# Side-chain replacements in a minibinder against UPF0102 protein B4O97_16555

The target was the UPF0102 protein B4O97_16555 from Marispirochaeta, or possibly one domain of it.

Target sequence: MNRSQQGRSGEQEAACYLQNLGHDIVTRNYSARNGEIDLITSLDERLHFVEVKKWILPRENLEFSINRRKIHRIRRTAEDFLAKNSRFRNWEKQFDVVYISETDRCVHYIPQAFEGGAE

Starting binder sequence: MRRRLLEALVVPVTPDDTVVIEHYRDDSGRYYAIIRIKGGPPRELFRPASPDVDLFDVAAEVRANREEILRALRQ

Co-folded model of the target and the binder:
């Protein structure tokens, strides 16, 4: 599998897993001035802003791979999405992380991995 | 009774079988883990779990006992 297919495969695996949980895919690879969000999904009038990460380090280092700067970019990009999509204005929002192993196809899903509010 | 998914781990245990491990808290405040075959029969193994259970330890146990676990999940 070449590099392009490997990246696509990881996001596809994450999307498939969430769809099996009942999520609808709202958009993929949403891009805005502030950054990008890998997957935006919906379930039960709740929006999920999902970051998909490679499984690259021992488990204790997974938390290290999502730094504060990246969290800020995801939050601001989510705000941009909500500003442009008023139908979701009154929906609950949450930020999830999915880790995908390229070598053994493991998926690790952490719903509400970080908060979207002030601070 | 509703349940809230806290964490999930999807792991291949054989070339043909993938297991899903999910950590839940229900409305009564109980914590438990569910083990099931991804896309397989709807049978689940339930076990009580602590609020801070390590799903990677559960996965290691599943892999170490994969024949027994898969047999139980298939009946």

Every structure and every effect on binding described here was predicted by computation, not measured.

## The binder's first two strands and the target's Tyr17

The first variant, Glu22Arg, was predicted to bind far worse than the starting design. Glu22, on the binder's second strand, had only grazed the target's helical residues Tyr17 and Leu21, yet with arginine the complex could not be modelled reliably. The extra length or the reversed charge may have suited this spot poorly.

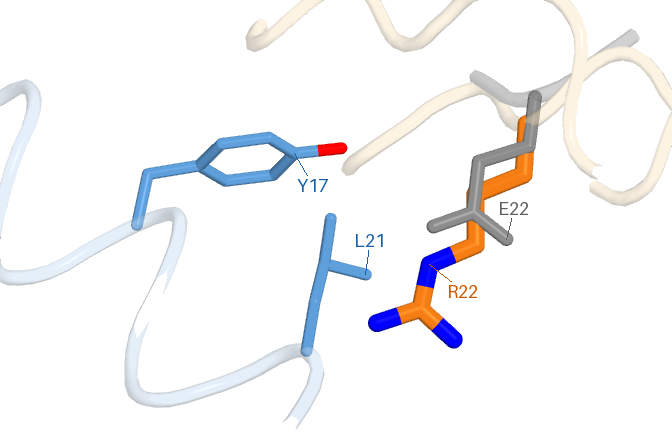
Glu22Arg laid onto the earlier pose near Tyr17 and Leu21, with the old side chain gray, the new one orange and the target's residues blue. These views use one predicted model apiece and draw its polar contacts as dashes; the text follows the consensus of the predictions, so the two can differ.

Ala8Gly+Glu22Asp was expected to reduce affinity relative to the starting design. Ala8, on the binder's first strand, had packed against the target's Tyr17 and made a backbone hydrogen bond with its Tyr109. Both replacements shortened a side chain near Tyr17, and no dependable binding arrangement emerged. This variant alone could not show which mattered.

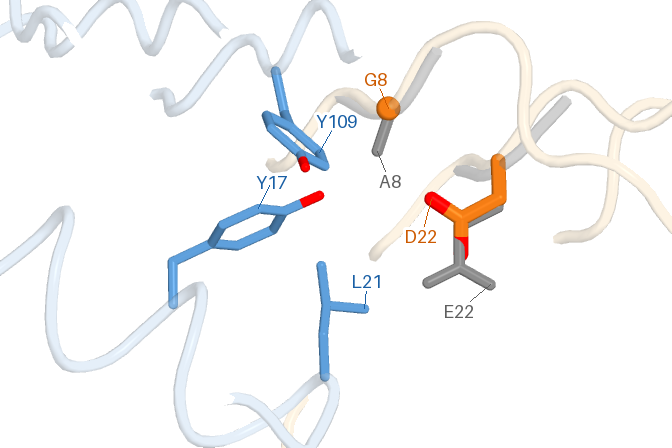
Ala8Gly+Glu22Asp with the target's Tyr17, Leu21 and Tyr109.

With Pro12Ile+Lys38Arg, predicted affinity fell sharply. The binder's Pro12 had rested against the target's Asp104 and Arg105, while Lys38, in a loop, lay just within reach of the target's Glu13. The variant's placement was uncertain. Proline restricts the backbone, so losing it may have loosened the first strand, although the arginine could also have contributed.

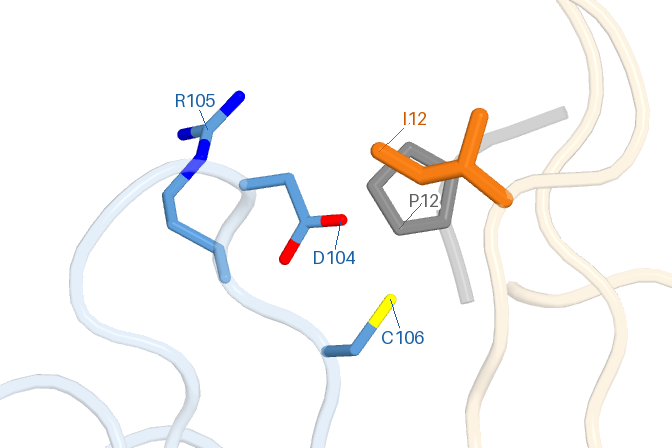
Pro12Ile with the target's Asp104, Arg105 and Cys106.

Predicted affinity was also much lower for Arg4Lys+Ala8Arg, which found no convincing fit. Arg4, on the binder's first strand, had formed a hydrogen bond to the target's Gln112. Lysine preserves the charge but offers fewer hydrogen-bonding geometries, and an arginine at position 8 may have crowded the target's Tyr17. Either could have accounted for the loss.

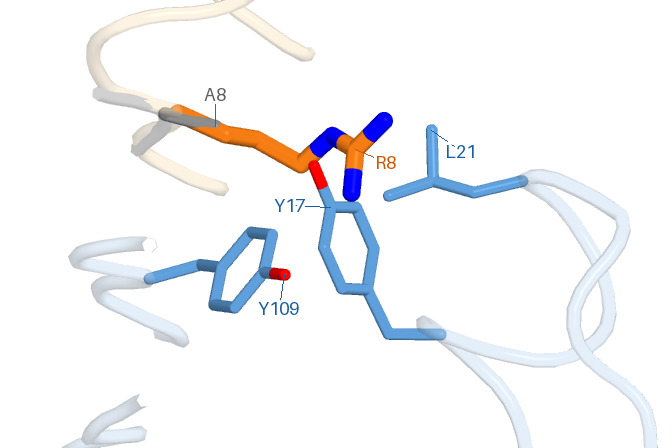
Ala8Arg laid onto the earlier pose near the target's Tyr17, Leu21 and Tyr109.

Ala8Gly on its own was expected to enhance affinity, and it became the running best. Glycine gave up the packing against the target's Tyr17 but retained the backbone hydrogen bond with Tyr109, and the binder's Leu5 gained contact with the target's Leu21. Removing the methyl group may have let the strand settle closer to the helix. The result also pointed to Glu22Asp as the liability in the earlier pair.

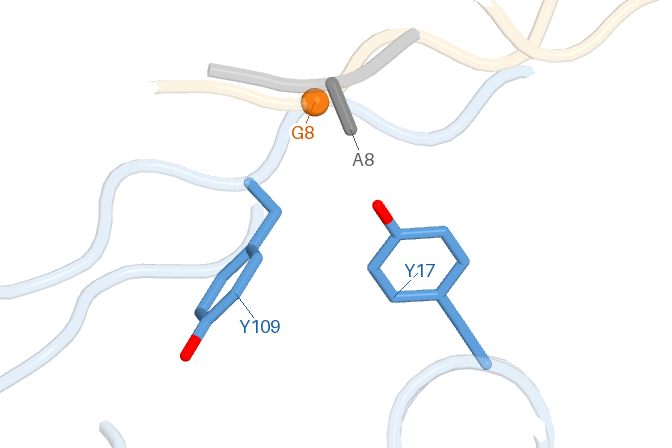
Ala8Gly with the target's Tyr17 and Tyr109.

## The light contacts at binder positions 4 and 22

When Glu22Arg was made in the Gly8 design, predicted affinity fell far below that of the running best. The glutamate had still only brushed the target's Tyr17 and Leu21, and arginine again left the binding arrangement unresolved. The same result in two backgrounds suggested a real preference that these faint contacts did not explain.

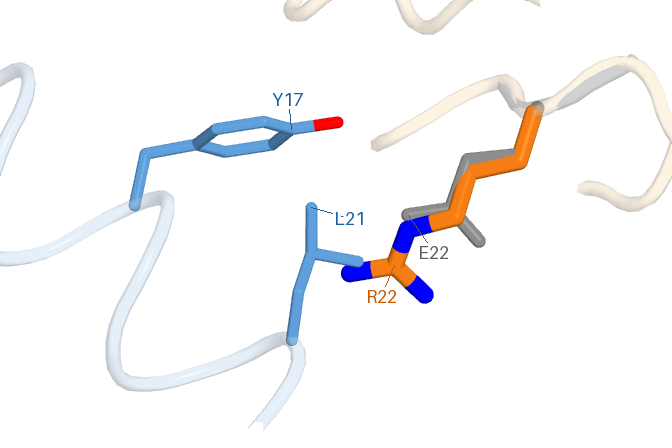
Glu22Arg laid onto the Gly8 design's pose near the target's Tyr17 and Leu21.

Arg4Ala was predicted to bind much worse than the running best. In the Gly8 design, Arg4 had made only marginal contact with the target's Gln112, but cutting it back to a methyl group left no trustworthy model of the complex. This single replacement showed that the position mattered, perhaps because of arginine's reach or its positive charge near the target's Glu115.

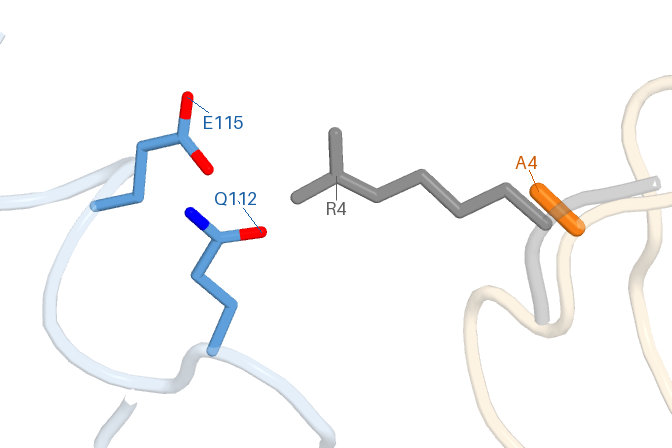
Arg4Ala laid onto the earlier pose near the target's Gln112 and Glu115.

Arg4Val+Glu22Gln was likewise expected to reduce affinity greatly, and its position on the target was poorly defined. Valine suits a strand but lacks the long polar side chain that had reached toward the target's Gln112. Glutamine kept roughly the shape of glutamate beside the target's Tyr17 and Leu21, without the charge. Since shortening Arg4 had been costly by itself, this pair could not settle whether position 22 needed that charge.

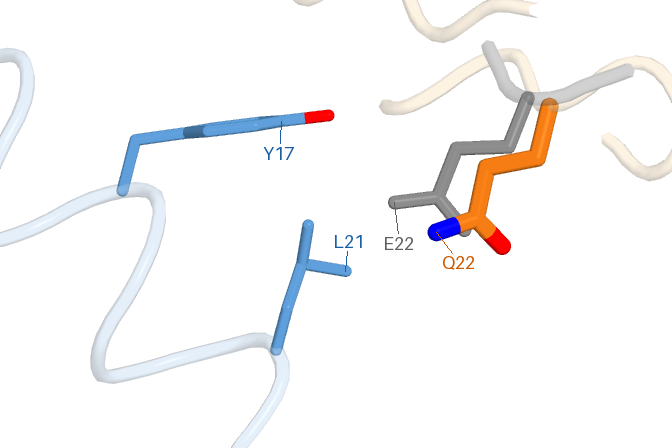
Glu22Gln with the target's Tyr17 and Leu21.

## The binder's sheet and loops around the target's helix

Lys38Leu raised predicted affinity by a wide margin and joined Gly8 in the running best. The binder's Lys38 had by then formed a salt bridge with the target's Glu13, whereas leucine packed against the target's Asn20. Elsewhere in the binder, Val20 began packing on the target's Tyr17, Glu22 formed a hydrogen bond to that tyrosine, and Arg36 formed one to Asn20.

A surface salt bridge often contributes little, because water competes for both charges. Trading this one for a compact nonpolar side chain appeared to seat the binder's sheet more fully against the target's helix.

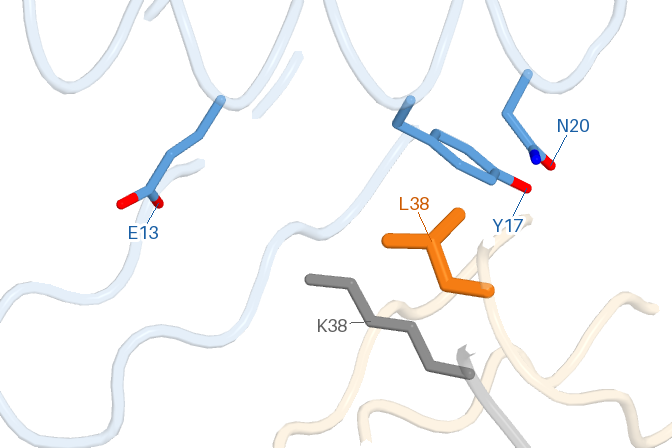
Lys38Leu with the target's Glu13, Tyr17 and Asn20.

Against this new running best, Arg25His+Arg36Gln was predicted to bind far worse and gave no reliable complex. Arg25, on the binder's second strand, had no lasting contact with the target, but Arg36, on the third, had supplied the new hydrogen bond to Asn20. The shorter glutamine may have failed to reach that partner, though the two replacements were never separated.

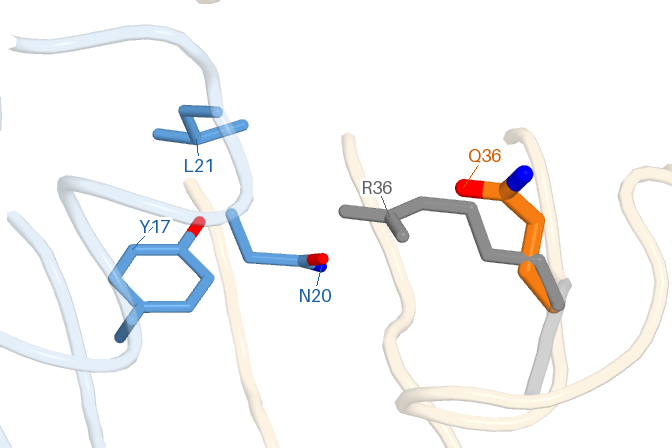
Arg36Gln with the target's Tyr17, Asn20 and Leu21.

Leu6His+Asp54Gln brought a steep fall in predicted affinity, again without a settled binding arrangement. Leu6, on the binder's first strand, had only skimmed the target's Pro111. Asp54, in a loop, had formed a salt bridge with the target's Arg59 in the starting design but no longer made a stable contact. The contacts offered little explanation for so large a loss.

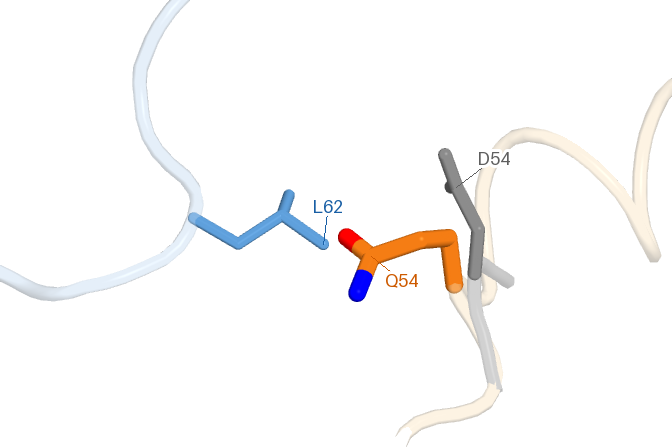
Asp54Gln laid onto the earlier pose near the target's Leu62.

With Glu22Asp alone, predicted affinity was much lower than for the running best. Aspartate kept both the negative charge and the hydrogen bond to the target's Tyr17, so no missing contact explained the result. One possibility was that a side chain shorter by one carbon could make the bond only with poorer geometry. Aspartate is also less favorable in strands.

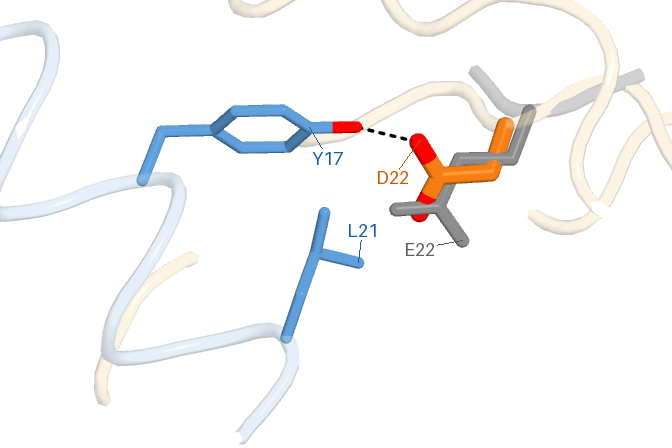
Glu22Asp with the target's Tyr17 and Leu21.

Ile34Ala was expected to reduce affinity. Neither side chain at this position on the binder's third strand touched the target consistently, so the effect was presumably indirect. Isoleucine favors strands and fills more space than alanine, and it may have helped support the sheet carrying Glu22 and Arg36.

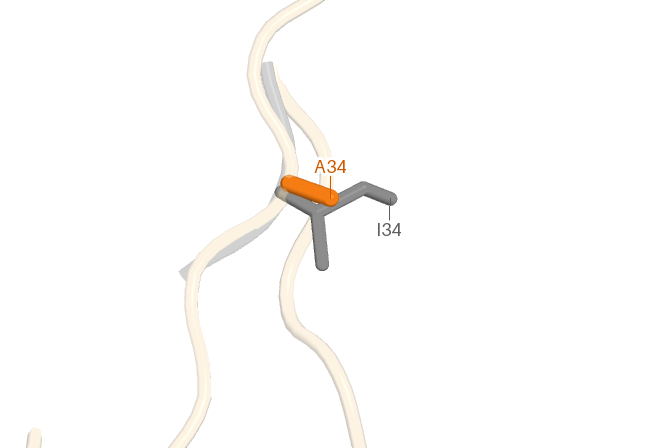
Ile34Ala, with no target residue close enough to be drawn.

## The binder's helix and the edges of its sheet

Predicted affinity rose with Asp54Ser+Ala72Arg, and both replacements were carried into the running best. Neither loop position 54 nor helix position 72 held a persistent contact with the target, before or after. The pair made the binder more positive and might have altered its local stability, but the contacts did not explain the gain, and neither replacement could be credited alone.

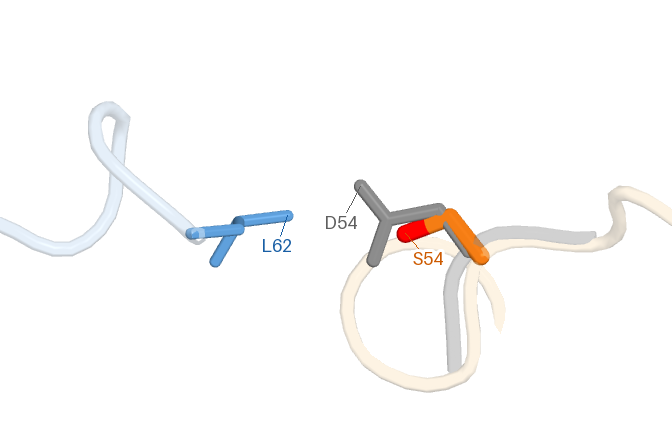
Asp54Ser with the target's Leu62.

Arg2His+Leu5Tyr was predicted to bind worse than the updated running best. Binder position 2 stayed clear of the target with either residue. Tyr5 retained leucine's packing on the target's Leu21 and Tyr109, and added packing on Pro111 and a hydrogen bond to Tyr17. However, the binder's Glu7 stopped packing against the target's His108. The larger ring may have shifted the strand, although an effect of His2 could not be excluded.

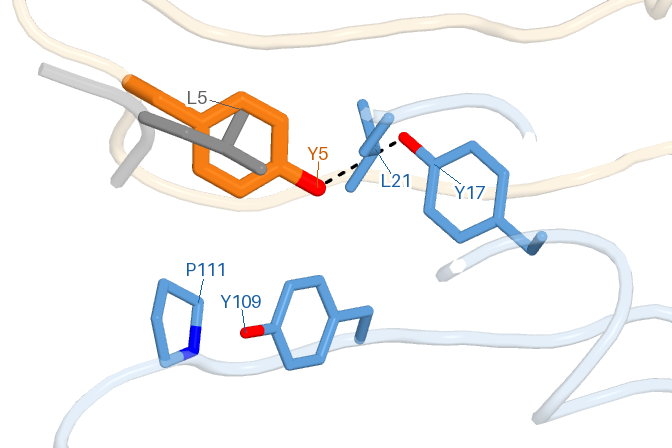
Leu5Tyr with the target's Tyr17, Leu21, Tyr109 and Pro111.

For Arg4His+Leu9Asn, predicted affinity dropped heavily and the binder could not be placed with confidence. In the running best, Arg4 again made a hydrogen bond to the target's Gln112, and Leu9 packed on its His108. Histidine is shorter than arginine and mostly uncharged, while asparagine is polar and a poor strand former. Both plausibly weakened the first strand's hold.

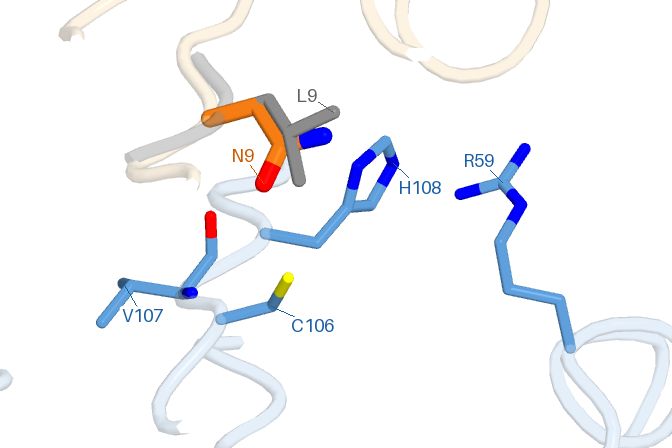
Leu9Asn with the target's Arg59, Cys106, Val107 and His108.

Leu38Phe left predicted affinity essentially unchanged, so leucine was retained. Phenylalanine preserved the packing on the target's Asn20 and extended it to Cys16 and Tyr17. The loop position evidently had room for a larger nonpolar group, but the added contact brought no clear benefit.

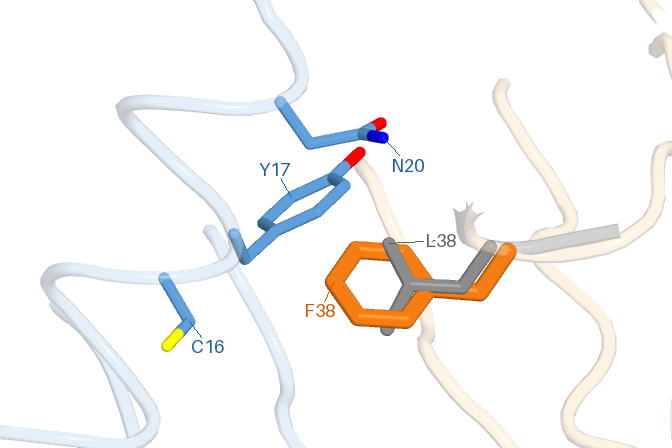
Leu38Phe with the target's Cys16, Tyr17 and Asn20.

Glu22Ile was expected to reduce affinity severely, and no credible complex was obtained. Isoleucine suits a strand, but it cannot make the side-chain hydrogen bond that Glu22 had made to the target's Tyr17. Taken with the arginine and aspartate variants, this suggested that the site preferred an acidic group at glutamate's particular reach.

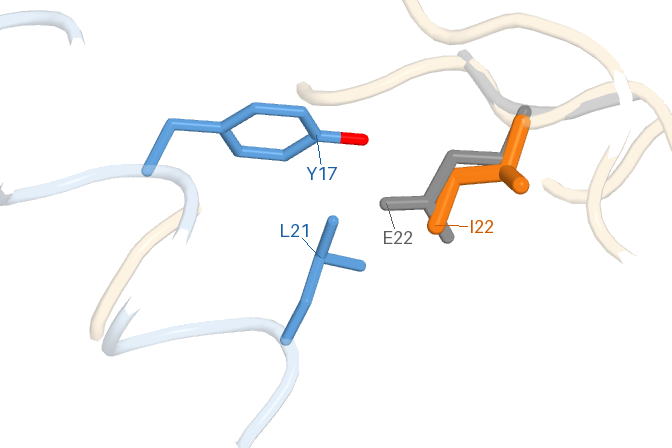
Glu22Ile laid onto the earlier pose near the target's Tyr17 and Leu21.

Leu5Ile+Phe56Leu had lower predicted affinity than the running best. Ile5 still packed on the target's Leu21 and Tyr109, and the binder's Glu7 gained contact with the target's Ile110. On the binder's helix, Phe56 had covered the target's Trp55, Arg59 and His108, whereas leucine no longer reached His108. Losing the broad aromatic ring was a plausible cause, but it was not tested separately.

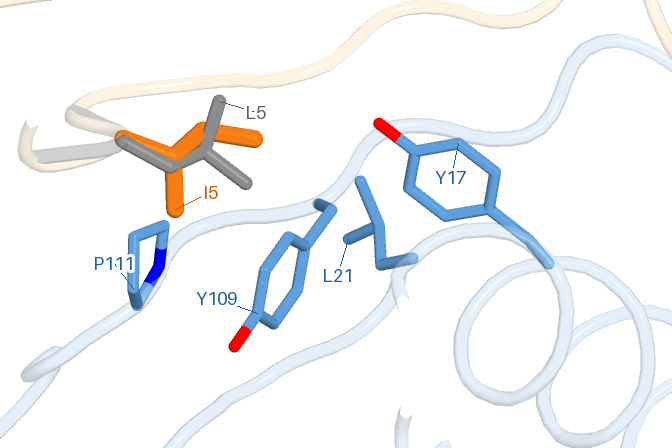
Leu5Ile with the target's Tyr17, Leu21, Tyr109 and Pro111.

## The complete interface

The best design overall carried Ala8Gly+Lys38Leu+Asp54Ser+Ala72Arg. It was predicted to bind far better than the starting design, and its interface was modelled with confidence.

Final binder sequence: MRRRLLEGLVVPVTPDDTVVIEHYRDDSGRYYAIIRILGGPPRELFRPASPDVSLFDVAAEVRANREEILRRLRQ

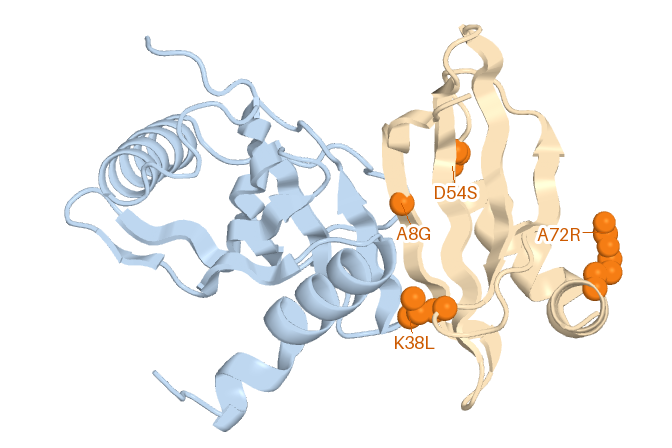
The whole final complex, with the target pale blue, the binder pale orange and the side chains that differ from the start as orange spheres.

The predictions favored a binder strand paired with the target's strand, through backbone hydrogen bonds from Gly8 to Tyr109 and from Val10 to Val107. Along the binder's strand, position 8 did best with no side chain, and position 4 with an arginine reaching the target's Gln112. Leu5 packed on the target's Leu21 and Tyr109, Glu7 and Leu9 met His108, and Val11 and Pro12 lay against Cys106. From the binder's helix, the aromatic Phe56 covered the target's Trp55, Arg59 and His108. The preferences at positions 5, 9, 12 and 56 rested only on paired replacements, and position 11 and Glu7 were never varied.

Against the target's helix, the predictions favored nonpolar packing combined with long polar side chains. The target's Tyr17 was met by the binder's Val10 and Val20 and by a hydrogen bond from Glu22. The target's Asn20 was met by the binder's Arg36 and a nonpolar residue at position 38, where leucine and phenylalanine served about equally. Away from the contacts, Ile34 and the Ser54 and Arg72 pair were worth keeping.

The predictions argued against shortening Arg4, replacing Glu22 even with aspartate, or keeping Lys38 for the sake of its salt bridge. They also argued against judging a replacement by its added contacts, since a side chain could touch more of the target without raising predicted affinity.